# Side-chain preferences at a nanobody interface with ParE

The surface that this nanobody covered on the plasmid stabilization protein ParE, from Pseudomonadota, was mostly helical, with nonpolar side chains set among polar and charged ones, and extended onto a loop near the N-terminus. Both the structures of the complex and the binding effects judged from them were computed rather than measured.

Target sequence: MSVTVDFTTEAIRDLSAIARYTDDTWGREQAFRYAELLNKRFVDIAEGRLFSKVLFPKYPHVRVCRCEHHYIFFMSPPESRKPVILGVLHERMNLLARLKDRL

Starting nanobody: EVQLLESGGGEVQPGGSLRLSCAASGFAVIVSIMSWYRQAPGKQREWVSEISLTGRTTYAESVKGRFTISRDNAKNTLYLQMSSLRAEDTAVYYCAKPTKPTGSKLEYHWGQGTLVTVKP

Modelled complex:
């Protein structure tokens, strides 16, 4: 049983952008701490220890939870115990517009 | 709990190639600083390579152009591709994840290591 999650290509891109932004804006120490918070959330998702909800009824498999200023979108494929992170989007983004193209 | 498990070591002739793997659990490699270190018999553990939070890679001068650090986020695994191996590369290789922010005291989670032997 895995103690972590899978990532889509888009989610990886999201995470890379967050790392760059936090490092550029707040410096390396703050970027490290934010990455550790995200890691904790991903572990919580993998272990089913986190409150999450369905944001869009049309996509009932897509759940969301929060980490600081970002929403983490994920799903658990029926044939896998390993959740897949679909996106990590800043709270001020148009979440539906950004996520729709990934679903 | 953070765990790191190295594999892929072995014996190789000079000029040969090996790919080391580090299977990670308890965290996601994509959102972590990850490093490779090595320790030759009778020597201090030395830094080999690092991949930063932003994905930038850096290398010790002694391995530049011969080693490539990478990660596979689907497998949550860190790699070290080693080419043009030399006798001086013989060492136990360790995967490492820092426990504190960059610029503080060096505390790492370490794997158990995998032995690379380059025979004459």
């Amino acid at each position: 049983m895995s103690v972590t999650v899978d990532f889509t290509t888009e989610a990886i891109r999201d995470l890379s952008a967050i790392a760059r932004y936090t490092d550029d804006t707040w410096g390396r120490e703050q970027a490290f701490r934010y990455a550790e918070l995200l890691n904790k959330r991903f572990v919580d998702i993998a272990e089913g220890r986190l409150f999450s909800k369905v944001l869009f009824p049309k996509y009932p498999h897509v759940r969301v939870c929060r980490c600081e200023h970002h929403y983490i979108f994920f799903m658990s494929p029926p044939e896998s115990r390993k959740p897949v992170i679909l996106g990590v989007l800043h709270e001020r983004m148009n979440l539906l517009a950004r996520l729709k193209d990934r679903l | 709990e953070v765990q790191l498990l190295e594999s892929g070591g072995g014996e190789v002739q000079p000029g040969g190639s090996l790919r080391l793997s580090c299977a990670a659990s308890g965290f996601a490699v994509i959102v972590s600083i990850m490093s490779w270190y090595r320790q030759a018999p009778g020597k201090q553990r030395e830094w080999v390579s690092e991949i930063s939070l932003t994905g930038r890679t850096t290398y010790a001068e002694s391995v530049k152009g011969r080693f490539t650090i990478s990660r596979d986020n689907a497998k949550n695994t860190l790699y070290l591709q080693m080419s043009s191996l030399r006798a001086e590369d013989t060492a136990v290789y360790y995967c490492a994840k820092p426990t504190k922010p960059t610029g503080s005291k060096l505390e790492y989670h370490w794997g158990q290591g995998t032995l690379v032997t380059v025979k004459p």

Residues are numbered sequentially along each chain, without an antibody scheme. Each variant was made from, and compared with, the working design, meaning the best nanobody so far. Residues belong to the nanobody unless attributed to the target.

## CDR3 and CDR2 against the helices

Incorporating arginine in place of both Lys100 and Leu106 was predicted to boost affinity greatly, and this variant became the working design. In CDR3, position 100 still only grazed target Phe32 and position 106 still made no lasting contact, while Ile30 lost target Leu15. These contacts did not explain the gain.

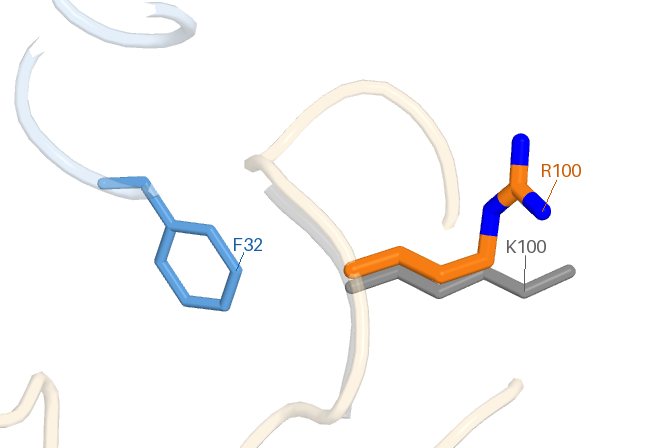
Arginine (orange) in place of Lys100 (gray), beside target Phe32 (blue). Throughout, dashed lines are the polar contacts of just the one model drawn; the text goes by what most predictions agree on, which may be fewer bonds.

With tryptophan in place of Leu53 and valine in place of Pro101, the modelled interface became much weaker. In CDR2, the indole reached target Ala19 and Leu38 and kept target Ala35, but lost target Ala31. Val101 exchanged target Glu29 for target Arg28. Either the added bulk or the loss of proline's rigidity could have been responsible.

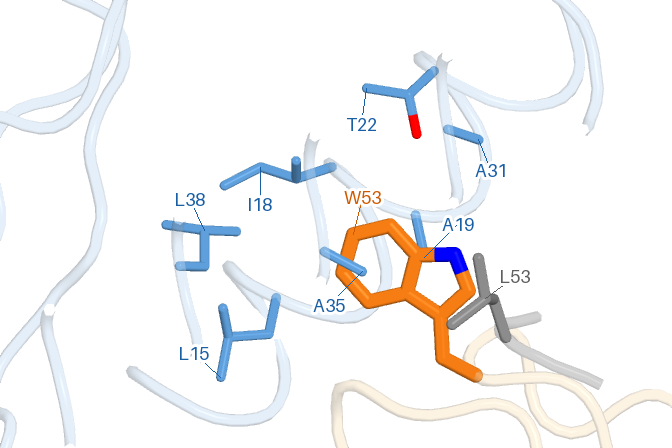
Tryptophan in place of Leu53, with target Ala19, Ala31, Ala35 and Leu38.

Threonine in place of Ile30, with tyrosine in place of Thr54, seemed to diminish predicted affinity sharply. Ile30 in CDR1 had rested against target Phe7, and Thr54 in CDR2 against target Ala19 and Arg20. The variant could not be placed reliably on the target, so its contacts and the cause remained uncertain.

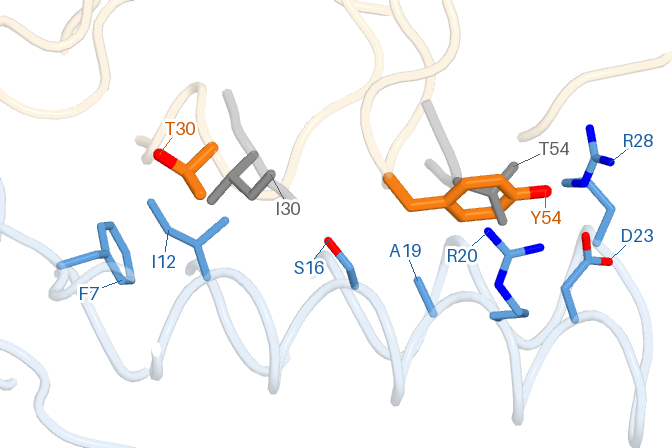
Tyrosine in place of Thr54 and threonine in place of Ile30, with target Phe7, Ala19 and Arg20.

## CDR1 and its neighbouring loops

When introduced together, isoleucine in place of Val29 and serine in place of Glu107 had little effect on predicted binding. Neither position engaged the target consistently before or after, and the pair was not retained.

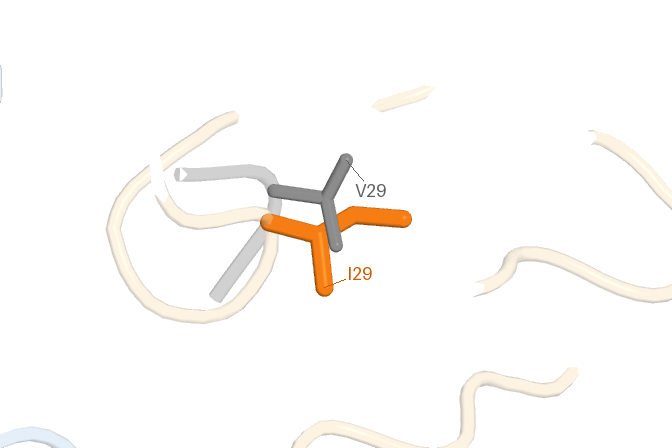
Isoleucine in place of Val29, with no target residue near enough to draw.

Incorporating leucine in place of Ile33 and isoleucine in place of Thr54 was predicted to reduce affinity. Ile54 kept threonine's partners and Phe27 gained target Asn39, but Leu33 lost the contact with target Phe32. Isoleucine's branching may fit that ring better, although neither substitution was tested alone.

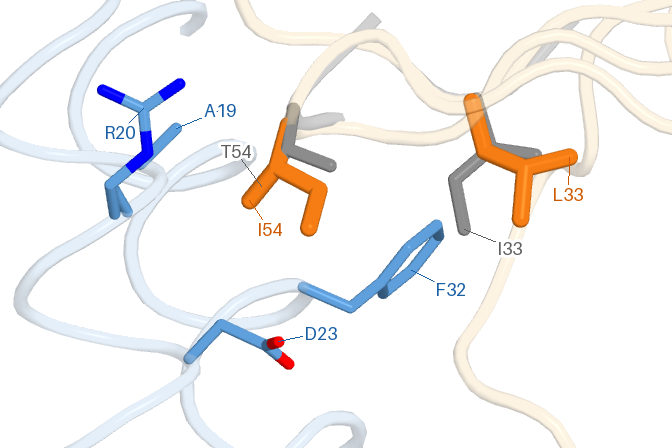
Isoleucine in place of Thr54 and leucine in place of Ile33, with target Ala19, Arg20 and Phe32.

With methionine in place of Gly26 and tryptophan in place of Leu53, the computed interface became weaker. Position 26 still only brushed target Thr4 and Val43, and Ile30 regained target Leu15. Trp53 again gave up target Ala31 and reached target Ala19. Its presence in two poorer variants suggested that leucine better suited this alanine-lined patch.

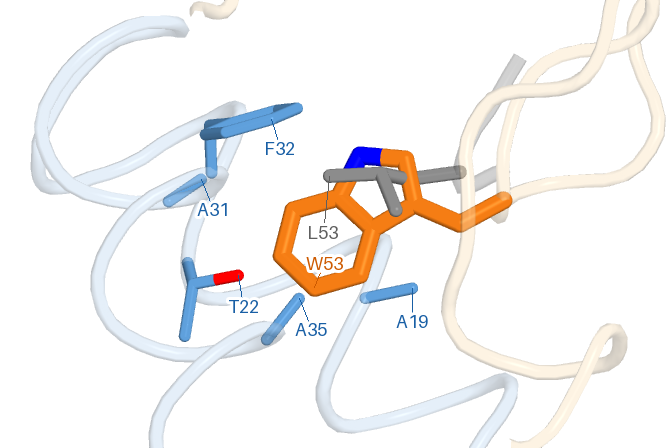
Tryptophan in place of Leu53, with target Ala19, Ala31 and Ala35.

Valine in place of Ile30, with leucine in place of Pro98, seemed to enhance predicted affinity, and both entered the working design. The shorter Val30 lay against target Leu15 instead of target Phe7, while Leu98 in CDR3 kept proline's contact with target Phe32. Either could have improved the nonpolar fit.

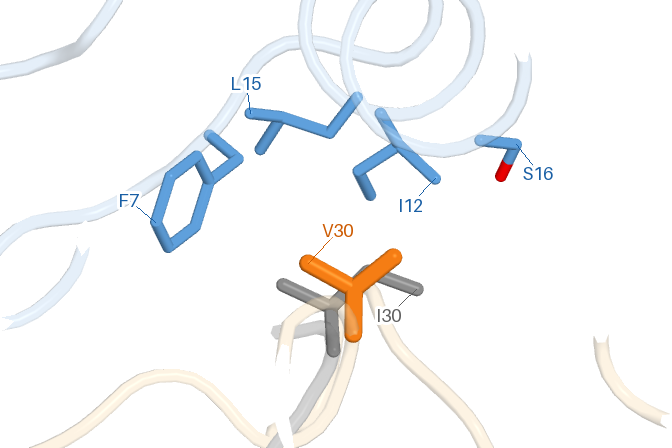
Valine in place of Ile30, with target Phe7 and Leu15.

Introduced into this design, isoleucine in place of Val29 and serine in place of Thr99 left predicted binding about the same and were set aside. Position 29 still had no stable partner, and removing threonine's methyl group preserved a marginal contact with target Phe32.

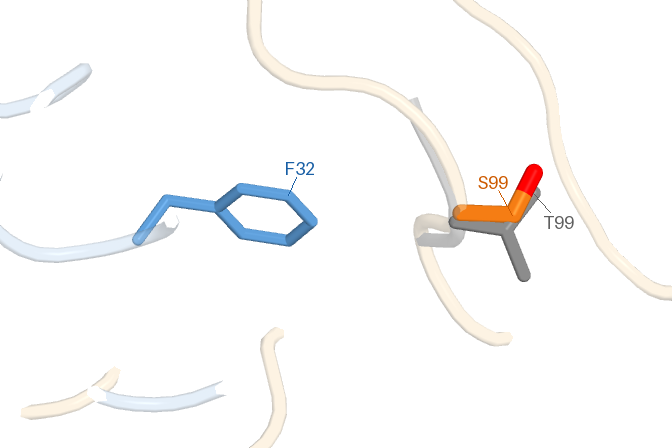
Serine in place of Thr99, beside target Phe32.

## Around target Asn39 and Arg20

Incorporating glycine in place of Ser32 and serine in place of Thr99 was predicted to reduce affinity. Glycine, having no hydroxyl, lost the hydrogen bond from Ser32 to target Asn39. This was the likelier cause, since Ser99 still skimmed target Phe32 and had just appeared harmless.

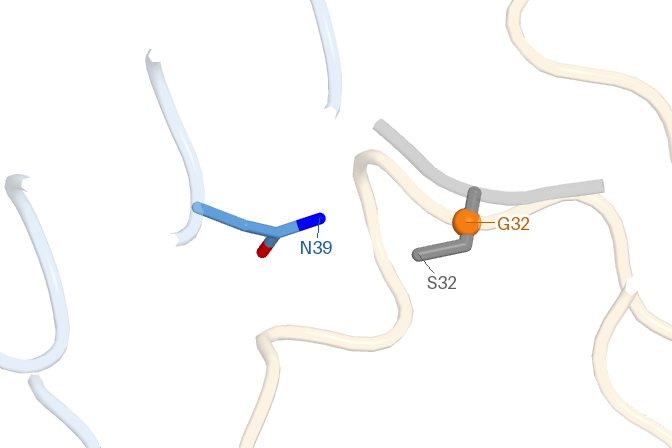
Glycine in place of Ser32, beside target Asn39.

With leucine in place of Val31, valine in place of Thr54 and serine in place of Thr99, the modelled interface became neither clearly stronger nor weaker. Leu31 kept target Leu15, Ala35 and Asn39 and added target Leu38. Val54 touched target Asp23 as well as target Arg20, and Ser99 stayed peripheral. Phe27 gained target Asn39, but Ser32 lost its hydrogen bond there, perhaps offsetting the extra packing.

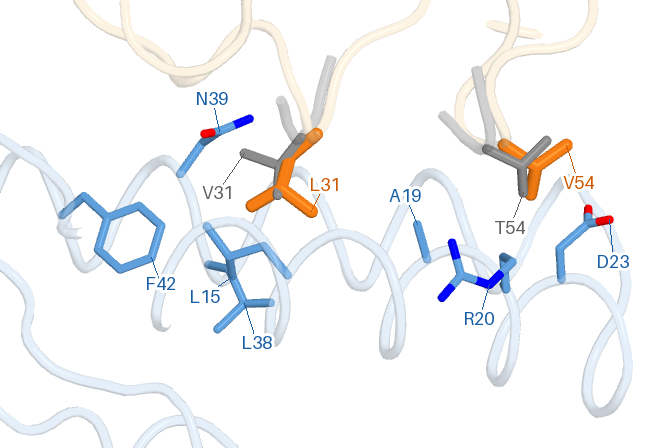
Leucine in place of Val31 and valine in place of Thr54, with target Arg20, Asp23, Leu38 and Asn39.

Leucine in place of Val31 and valine in place of Thr54, on their own, seemed to leave predicted affinity intact, so the working design stood. Both repeated their new contacts, and Ser32 again lost its bond. Elsewhere, Val30 reached target Ser16 and Thr102 hydrogen-bonded to target Glu29, while Leu53 lost target Ala35.

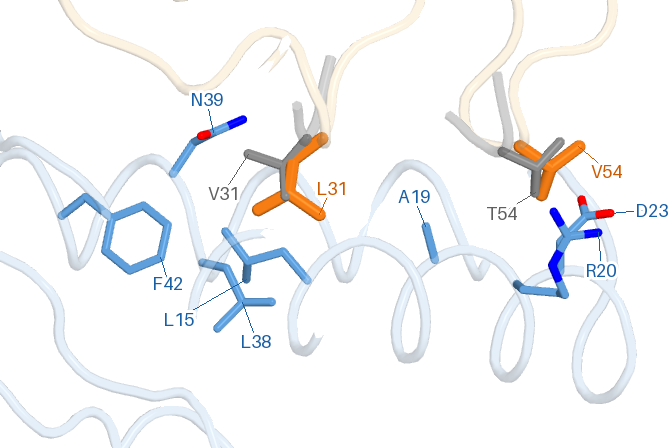
Leucine in place of Val31 and valine in place of Thr54, with target Leu15, Arg20, Asp23 and Leu38.

When introduced together, leucine in place of Val31, glycine in place of Ser32 and valine in place of Thr54 improved predicted binding, and all were carried forward. Leu31, Val54 and Phe27 again reached target Leu38, Asp23 and Asn39, respectively. Only Gly32, which had no lasting contact, distinguished this variant from the preceding one. With serine's hydrogen bond already forfeited, glycine may have cost little and let the loop settle around Leu31.

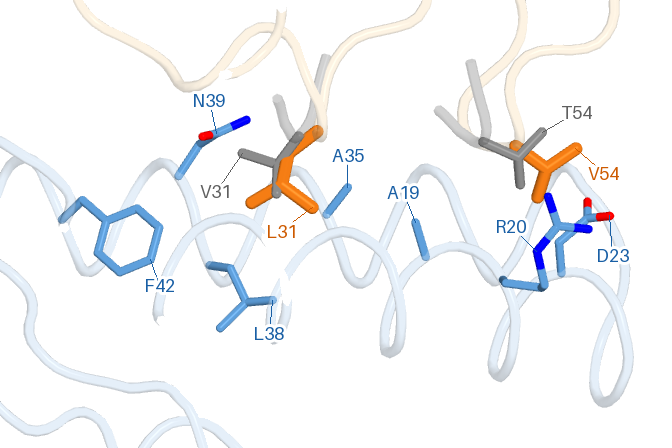
Leucine in place of Val31 and valine in place of Thr54, with target Asp23, Ala35, Leu38 and Asn39.

## The rim and the patch around target Phe32

Incorporating glutamate in place of Gly26 and threonine in place of Ile33 was predicted to reduce affinity greatly. Glu26 lay near target Glu47, where like charges would repel, and the smaller, polar Thr33 lost target Phe32. The backbone hydrogen bond from Leu31 to target Asn39 also disappeared.

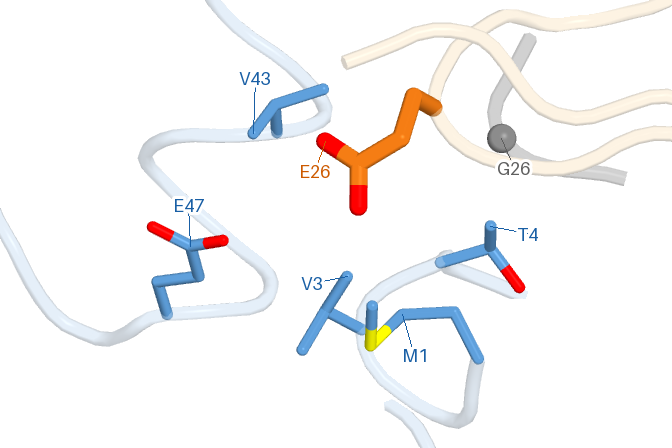
Glutamate in place of Gly26, with target Thr4, Val43 and Glu47.

With isoleucine in place of Ala28, tryptophan in place of Glu50 and methionine in place of Pro101, the computed interface became much weaker. Ile28 added packing against target Asn39 and Phe42, and Met101 against target Glu29. However, Trp50 in CDR2 could not keep glutamate's salt bridge to target Arg28, and Val30 lost target Leu15. These losses may have outweighed the additions.

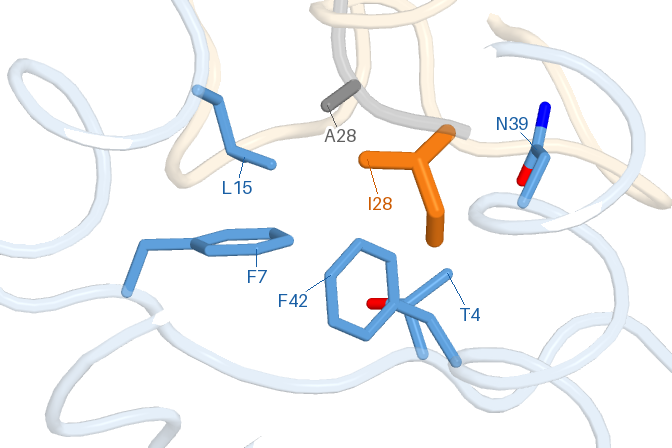
Isoleucine in place of Ala28, with target Phe7, Asn39 and Phe42.

Serine in place of Thr99, with isoleucine in place of Thr102, seemed to enhance predicted affinity, and both joined the working design. Position 102 in CDR3, previously without a stable partner, now lightly touched target Arg28 and Glu29, while Ser99 still grazed target Phe32. Serine's earlier apparent neutrality pointed to Ile102, but such faint contacts explained little.

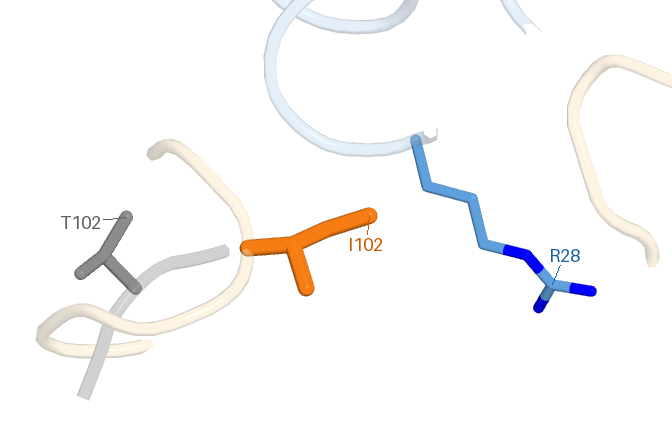
Isoleucine in place of Thr102 near target Arg28, with the previous nanobody laid onto the new pose.

When introduced together, tyrosine in place of Phe27 and leucine in place of both Val54 and Ser99 severely impaired predicted binding. Tyr27 stayed against target Asn39, Leu54 traded target Asp23 for target Ala19, and Leu99 remained marginal. Leu31 lost its backbone hydrogen bond to target Asn39, a plausible cause that could not be traced to one substitution.

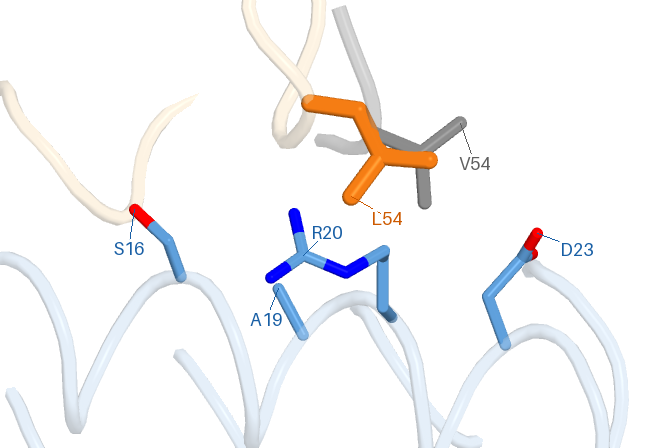
Leucine in place of Val54, with target Ala19, Arg20 and Asp23.

## The interface as a whole

The best design carried Val30, Leu31, Gly32, Val54, Leu98, Ser99, Arg100, Ile102 and Arg106. Its interface was modelled with confidence, and its predicted binding far surpassed that of the starting nanobody.

Final sequence: EVQLLESGGGEVQPGGSLRLSCAASGFAVVLGIMSWYRQAPGKQREWVSEISLVGRTTYAESVKGRFTISRDNAKNTLYLQMSSLRAEDTAVYYCAKLSRPIGSKREYHWGQGTLVTVKP

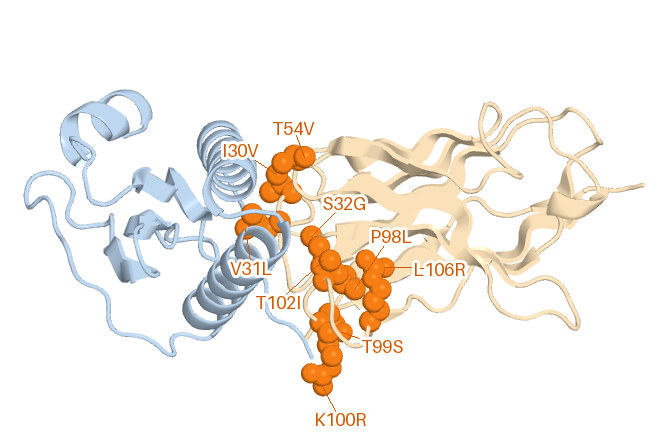
The final complex, with the target pale blue, the nanobody pale orange and side chains that differ from the start as orange spheres.

The predictions favoured aliphatic packing around two anchors. At target Asn39, the backbones of Ala28 and Leu31 formed hydrogen bonds, with Phe27 alongside, while Val30 and Leu31 covered target Leu15. At target Phe32, Ile33, Leu53, Leu98 and Pro101 surrounded the ring. Lys97 supplied a salt bridge to target Glu36, and a compact valine at position 54 met target Arg20 and Asp23. Glycine at position 32 was favoured only alongside Leu31 and Val54. The arginine pair and Ser99 with Ile102 were also favoured, without an evident structural reason.

Although the evidence came from combined substitutions, the predictions argued against tryptophan at position 53, residues larger than valine at 54, an acid near target Glu47, replacing Ile33, Glu50 or Pro101, and disturbing the backbone hydrogen bond from Leu31 to target Asn39.